The target is a cupin domain-containing protein from Halobacteria, possibly a single domain of the full protein, and the binder is a 120-residue nanobody. All structures and binding effects described here are calculated, with none measured.

Target sequence: MTSPFVVDANDVEGFTPPHHESTTSRELVNPDRGSDRIVFRISELAPGGRDSWHAHESSEQLLYILDGHATFWVGKPGDDDESSATRHELSPESFVYIPEQAYHRLRVTGDEPLRAIAIWVPPYESFDEWESSDG

Starting nanobody: EVQLVESGGGLVQPGGSLRLSCAASGFTVSTATNAWFRQAPGKEREFVAESRRRGGISYGASVVGRFTMSRDDSKNTVYLQMNSLRAEDTAVYYCAALKWTSPNGRADYWGQGTLVTVSS

Computed backbone of the complex, before any changes:
């Protein structure tokens, strides 16, 4: 366990996850900072940004839209068939809950960046998840 | 400085066994996801096995049932026991580690590799 802390997100150095050149992320809590039980990340995706169709084996994911718009697709847990996914349109104040093993994908729409909070519980651990998780 | 050093590669007959070792320094293996990857000439790097920080071990489809990954925390070392080796297992085997970092999310580290050749 670490001590409590307060930080302004803009004072946290941003990074670009692998294979996600259009994304800048600021990770405020992770197992190396603050908590071994959650990851808390703020991400900004440029217009046209997107991720691949993916799932997390052992983590739940929460998404909360701060600014911008996106199309979001999600399948039932264990169903990797993207063609049967449910489509949703996200806007500021949209909240998404993604259980483990639910495949999903997101695409930024409109001409404004998407800014979102992403949380994983517990932190994802695999190499495959690392390459997919901010798309 | 983080370093991963593989050893134990060599020439082995089909059906044989070999144990690879990966000695880590600059971090504790129990605090990371540790993995083995391999790359045969002219092919893309292939996932072999990983042992996750919070538990659980996963294997690539081509090696499940034949390879076993383990860890010795007292030696800060990760192992890959390879049994029932086949010619298609010929590759350079890389040890890798994935650690959570701050503020940059995660960092991955790679060894220089050890060659395994399965040949008559």

Numbering runs sequentially along each chain rather than by an antibody scheme. Edits are always to the binder.

The starting design sits on a target loop (P123 to S126) and the helix that follows it. The binder's T33, A35, F37, A96 and L98 surround the helical target residue F127. In CDR2, E50 hydrogen-bonds to that residue's backbone, while R53 and R54 form salt bridges with target D36. CDR3 lays W100 against target N30, P31, V39, P123 and Y124, and reaches target W130 through L98 and R106.

## Round 1: T33R and S102A

T33, in CDR1, hydrogen-bonds to the backbone of target E125 and packs against target F127. S102, in CDR3, makes a backbone hydrogen bond to target D32. Together the edits are predicted to impair binding severely. No reliable pose emerges. Arginine may be too long for the space beside target F127, but the two effects cannot be separated.

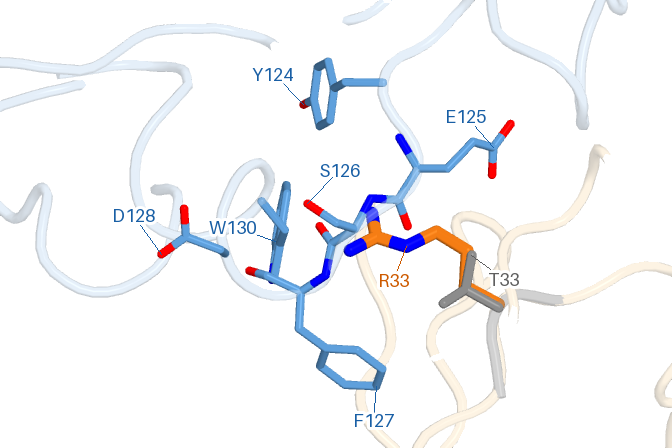
T33R near target E125 and F127, overlaid on the earlier design's pose, with the old side chain gray, the new one orange and target residues blue. The close-ups each come from a single predicted structure, whose polar contacts are dashed; the text counts only contacts that most of the models share.

## Round 2: T33V and S102T

The same positions, facing target E125, F127 and D32, take milder substitutions. Again the pair is predicted to impair binding greatly, and the model cannot place the nanobody with confidence. Valine lacks the hydroxyl that probably bonds to the target backbone, while threonine adds a branch at 102. Either could be responsible.

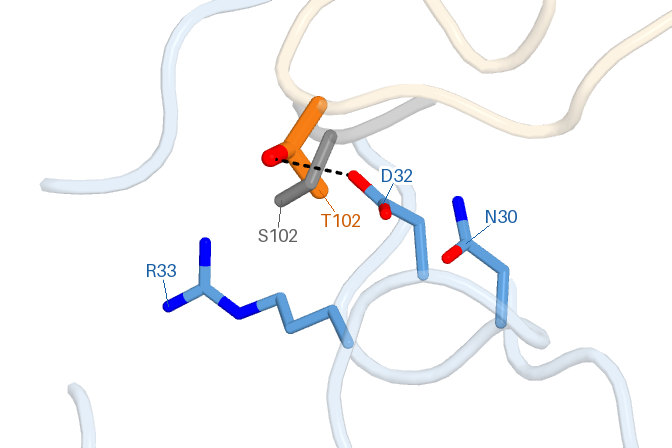
S102T with target N30, D32 and R33.

## Round 3: T33S

This edit keeps the hydroxyl of T33 and removes the methyl group from a residue that rests on target F127. It is predicted to impair binding. S33 retains the bond to the target E125 backbone and adds another to that residue, but no longer packs on F127, which binder E50 now touches. The lost nonpolar contact seems to outweigh the added hydrogen bond.

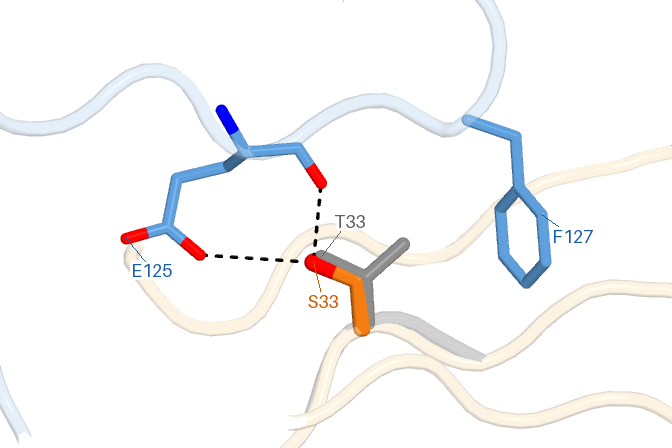
T33S beside target E125 and F127.

## Round 4: R106G

R106, in CDR3, hydrogen-bonds to the backbone of target Y124 and lies against target Y124 and W130. Removing its side chain leaves predicted binding about the same, and the edit is not kept. G106 only grazes target W130. Elsewhere, binder R52 gains a salt bridge to target E57, and binder R54 trades its bridge to target D36 for a backbone bond to E125. The arginine at 106 apparently contributes little on balance.

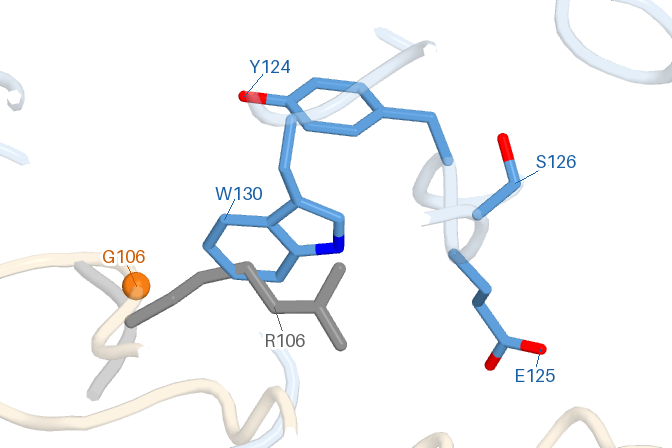
R106G with target Y124 and W130.

## Round 5: A97W

A97, in CDR3, makes only glancing contact with target F127. Tryptophan here is predicted to impair binding. Its large ring makes no more contact than alanine did. Binder R52 pairs with target E57, and binder R54 moves from target D36 to P122 and E125. The added bulk may disturb the loops without adding useful surface.

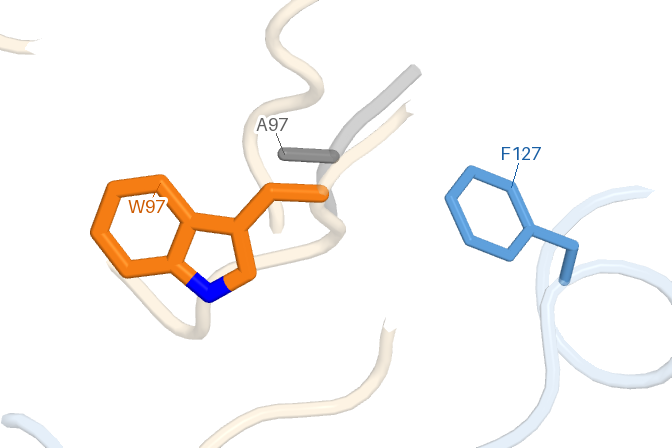
A97W near target F127.

## Round 6: R54F and N104S

R54, in CDR2, holds target D36 through a salt bridge and a bond to its backbone, and packs on target E125. N104, in CDR3, just brushes target F15. The combination is predicted to improve binding and becomes the working design.

F54 lies against target P31, D36 and P123, while S104 remains peripheral. Binder F37, F47 and E50 gain contacts with target E131, D128 and S126 respectively, although T33 loses its contacts and R53 its bridge to target D36. An aromatic ring suits proline surfaces, which may explain the gain, but neither edit is tested alone.

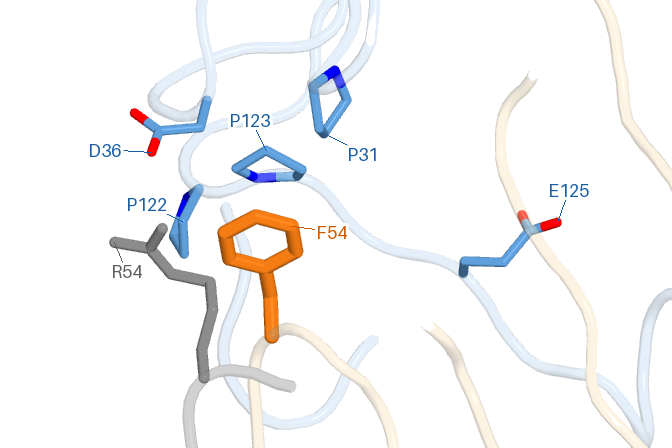
R54F among target P31, D36, P123 and E125.

## Round 7: R52Y and D108G

In the working design, R52 bridges to target E57 and packs along target Y124 to S126. D108, in CDR3, touches target F127 and hydrogen-bonds to W130, close to the like-charged E131. Replacing both is predicted to impair binding heavily, leaving no dependable pose. Losing a positive charge on this acidic surface could be costly, as could loosening CDR3 with glycine.

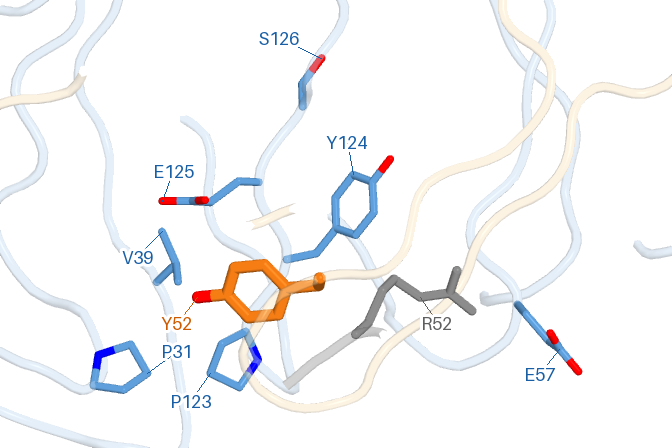
R52Y with target E57, Y124, E125 and S126.

## Round 8: R106L

R106 now packs on target F15 and W130 and bridges to target E27 and E125, but also sits near the positive target R41. Leucine is predicted to improve binding, and the edit joins the working design.

L106 packs against target Y124 and W130 and makes a backbone hydrogen bond to W130. Binder T33 and R53 recover the contacts lost in round 6, while that round's gains at F37, F47 and E50 disappear. Since glycine made no clear difference on the earlier design, the benefit probably comes from fitting a nonpolar side chain against two aromatic rings, more than from simply removing the charge.

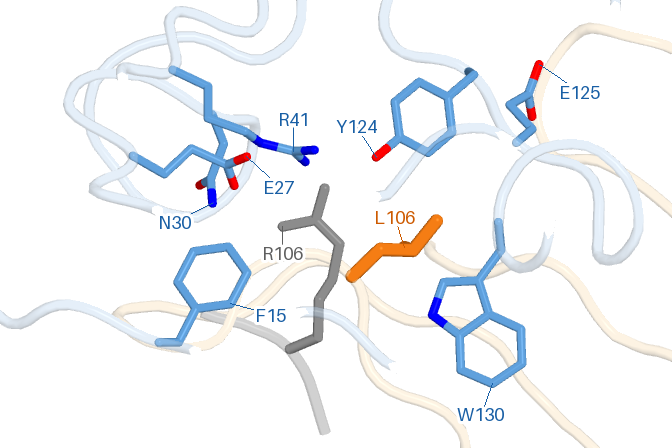
R106L with target E27, R41, Y124 and W130.

## Round 9: F54Y and T101Y

F54 now packs on target E125 and makes a backbone hydrogen bond to it. T101, in CDR3, bonds through its backbone to target N30. The two tyrosines are predicted to impair binding sharply. Y54 keeps those contacts and adds a bond to the backbone of target D36, whereas Y101 loses its bond and only skims target N30 and D32. This points toward position 101, without isolating it.

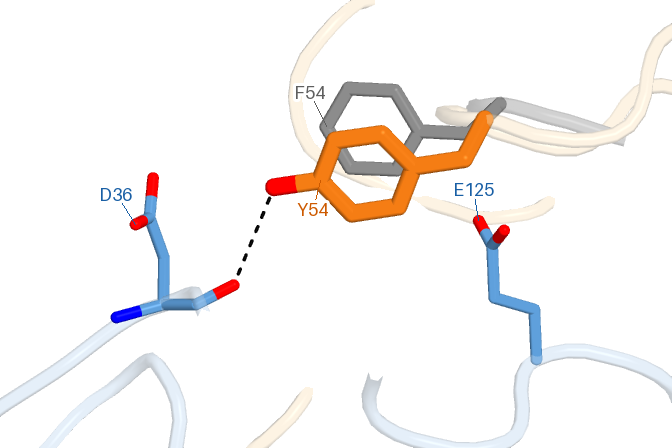
F54Y beside target D36 and E125.

## Round 10: L98M

L98, in CDR3, packs against both target F127 and W130. Methionine, though also nonpolar, is predicted to impair binding greatly. M98 keeps both partners and reaches target E125 and S126 as well, so the contacts alone do not explain the loss. Leucine's branched, less flexible shape may fit the rings better.

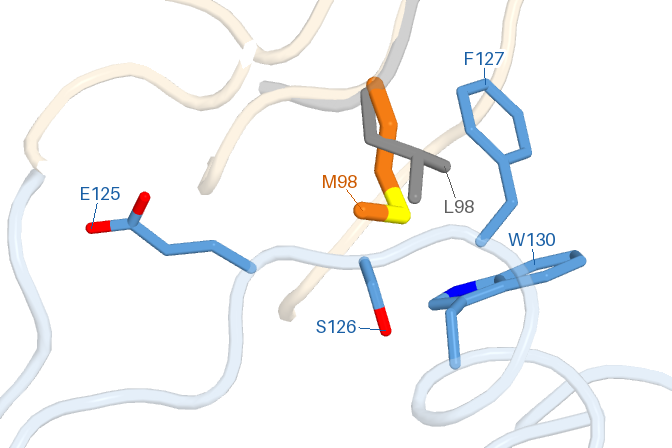
L98M with target E125, S126, F127 and W130.

## Round 11: S104I

S104 sits at the edge of the interface, in faint contact with target F15. Isoleucine is predicted to impair binding severely, and no trustworthy pose results. So slight a contact offers little explanation. A bulky, branched side chain may crowd the target or change the shape of CDR3.

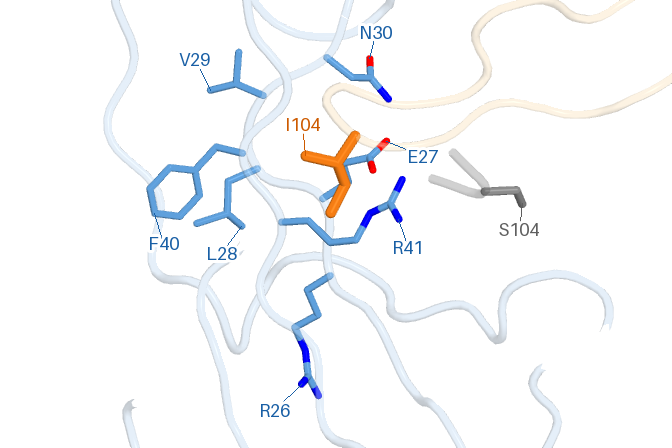
S104I overlaid on the earlier design's pose, near target E27, N30 and R41.

## Round 12: D108E

D108 now rests against target W130. Lengthening it by one carbon is predicted to impair binding. E108 still touches that ring but brings its charge close to target E131, and binder F54 stops packing on target E125. Repulsion between the two glutamates is a plausible cause.

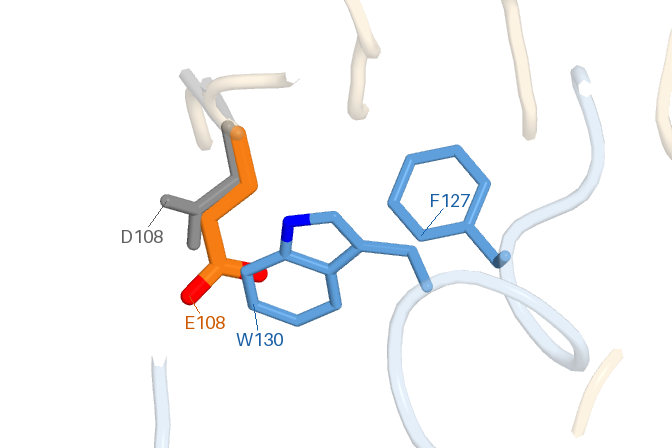
D108E with target F127 and W130.

## Round 13: E50D

E50 packs on target S126 and hydrogen-bonds to the backbone of target F127. Shortening it is predicted to impair binding by a wide margin. D50 loses both contacts and ends up near the negative target E131, and a new salt bridge from binder K99 to target D32 does not compensate. Glutamate's length seems necessary to reach the backbone at the start of the helix.

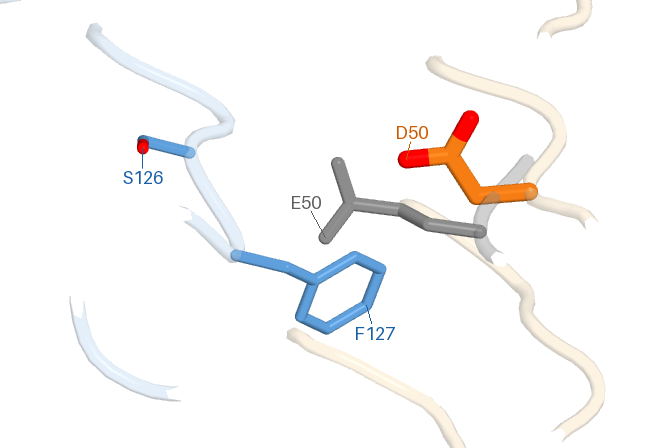
E50D beside target S126 and F127.

## Round 14: F54L and L98T

F54 lies on target E125, and L98 on target F127 and W130. With both made smaller, the edits are predicted to impair binding drastically, and the model finds no convincing pose. A short, polar threonine would cover the rings poorly, consistent with the sensitivity of position 98 in round 10, but F54L may also contribute.

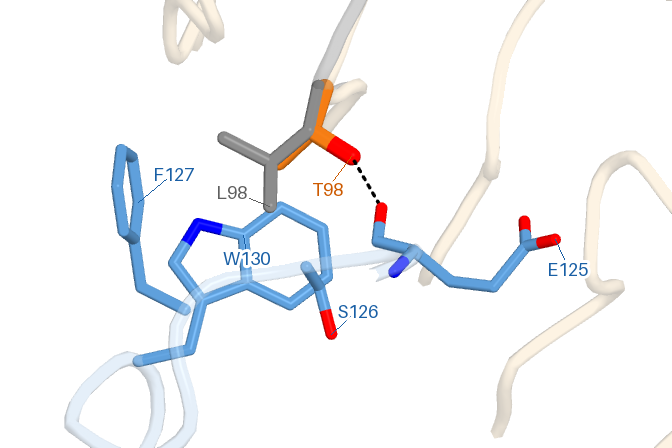
L98T with target F127 and W130.

## Round 15: T33K and W100Q

T33 contacts target E125 and F127, while W100 spans target E27, N30, P31, V39, P123 and Y124. This pair is predicted to impair binding strongly, with no credible placement of the nanobody. Glutamine is unlikely to replace tryptophan's broad, flat surface, and lysine may be too long for position 33. Their shares of the loss are unknown.

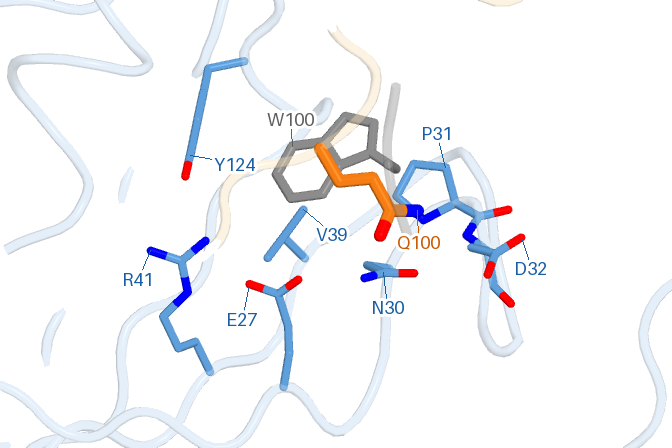
W100Q overlaid on the earlier design's pose, among target N30, P31, V39 and Y124.

## Round 16: T101N

T101 holds target N30 through a backbone hydrogen bond. Asparagine is predicted to leave binding essentially unchanged, so the working design keeps threonine. N101 makes the same bond, suggesting that a modest polar side chain is acceptable as long as the backbone stays in place.

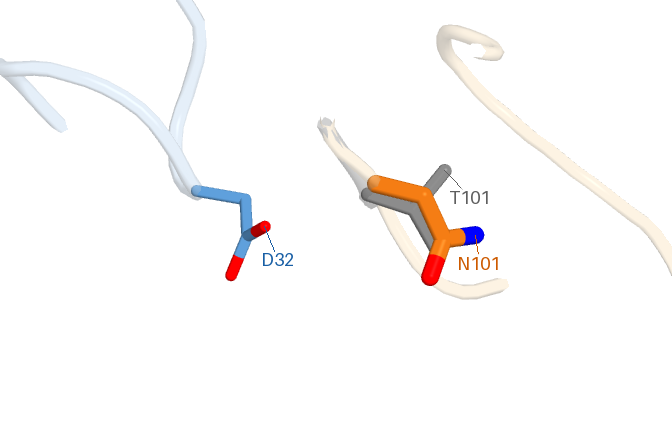
T101N near target D32.

## What the target favors

The best design carries R54F, N104S and R106L. It is predicted to bind far better than the start, although its modelled interface is only moderately certain.

Final nanobody: EVQLVESGGGLVQPGGSLRLSCAASGFTVSTATNAWFRQAPGKEREFVAESRRFGGISYGASVVGRFTMSRDDSKNTVYLQMNSLRAEDTAVYYCAALKWTSPSGLADYWGQGTLVTVSS

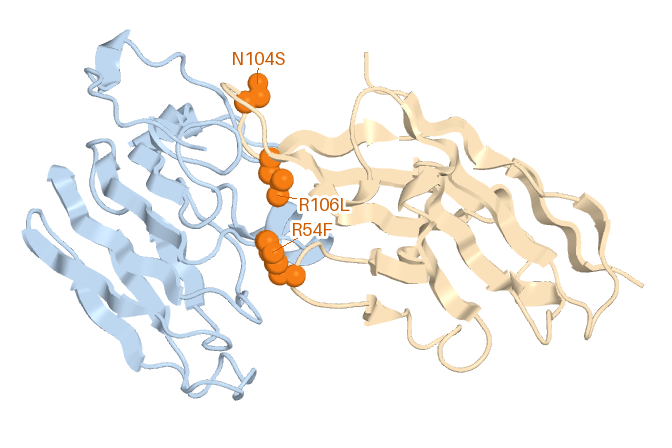
The final complex, with the target pale blue, the binder pale orange and the side chains that differ from the start as orange spheres.

The predictions favor closely fitted nonpolar packing around the target's aromatic residues. Binder T33, A35, F37, A96, L98 and W110 enclose target F127, while L98 and L106 cover target W130. Single edits support leucine at both 98 and 106, and threonine at 33, where it supplies a hydroxyl and a methyl group. W100 covers the neighboring patch around target P31 and Y124. Phenylalanine at 54 and serine at 104 are favored as a pair.

Polar contacts appear to depend on reach and position. Glutamate at 50 reaches the target F127 backbone, and the backbones of binder residues 101 and 102 bond to target N30 and D32. Binder R45, R52 and R53 meet target E131, E57 and D36, though none of these arginines is tested alone.

The predictions disfavor bulky side chains at 97 and 104, a shorter acid at 50, and a longer one at 108 that approaches target E131. Long, positively charged residues at 33 also look risky, although they are only tried alongside other edits. Extra contacts are a poor guide on this surface, where even conservative substitutions can lower predicted binding.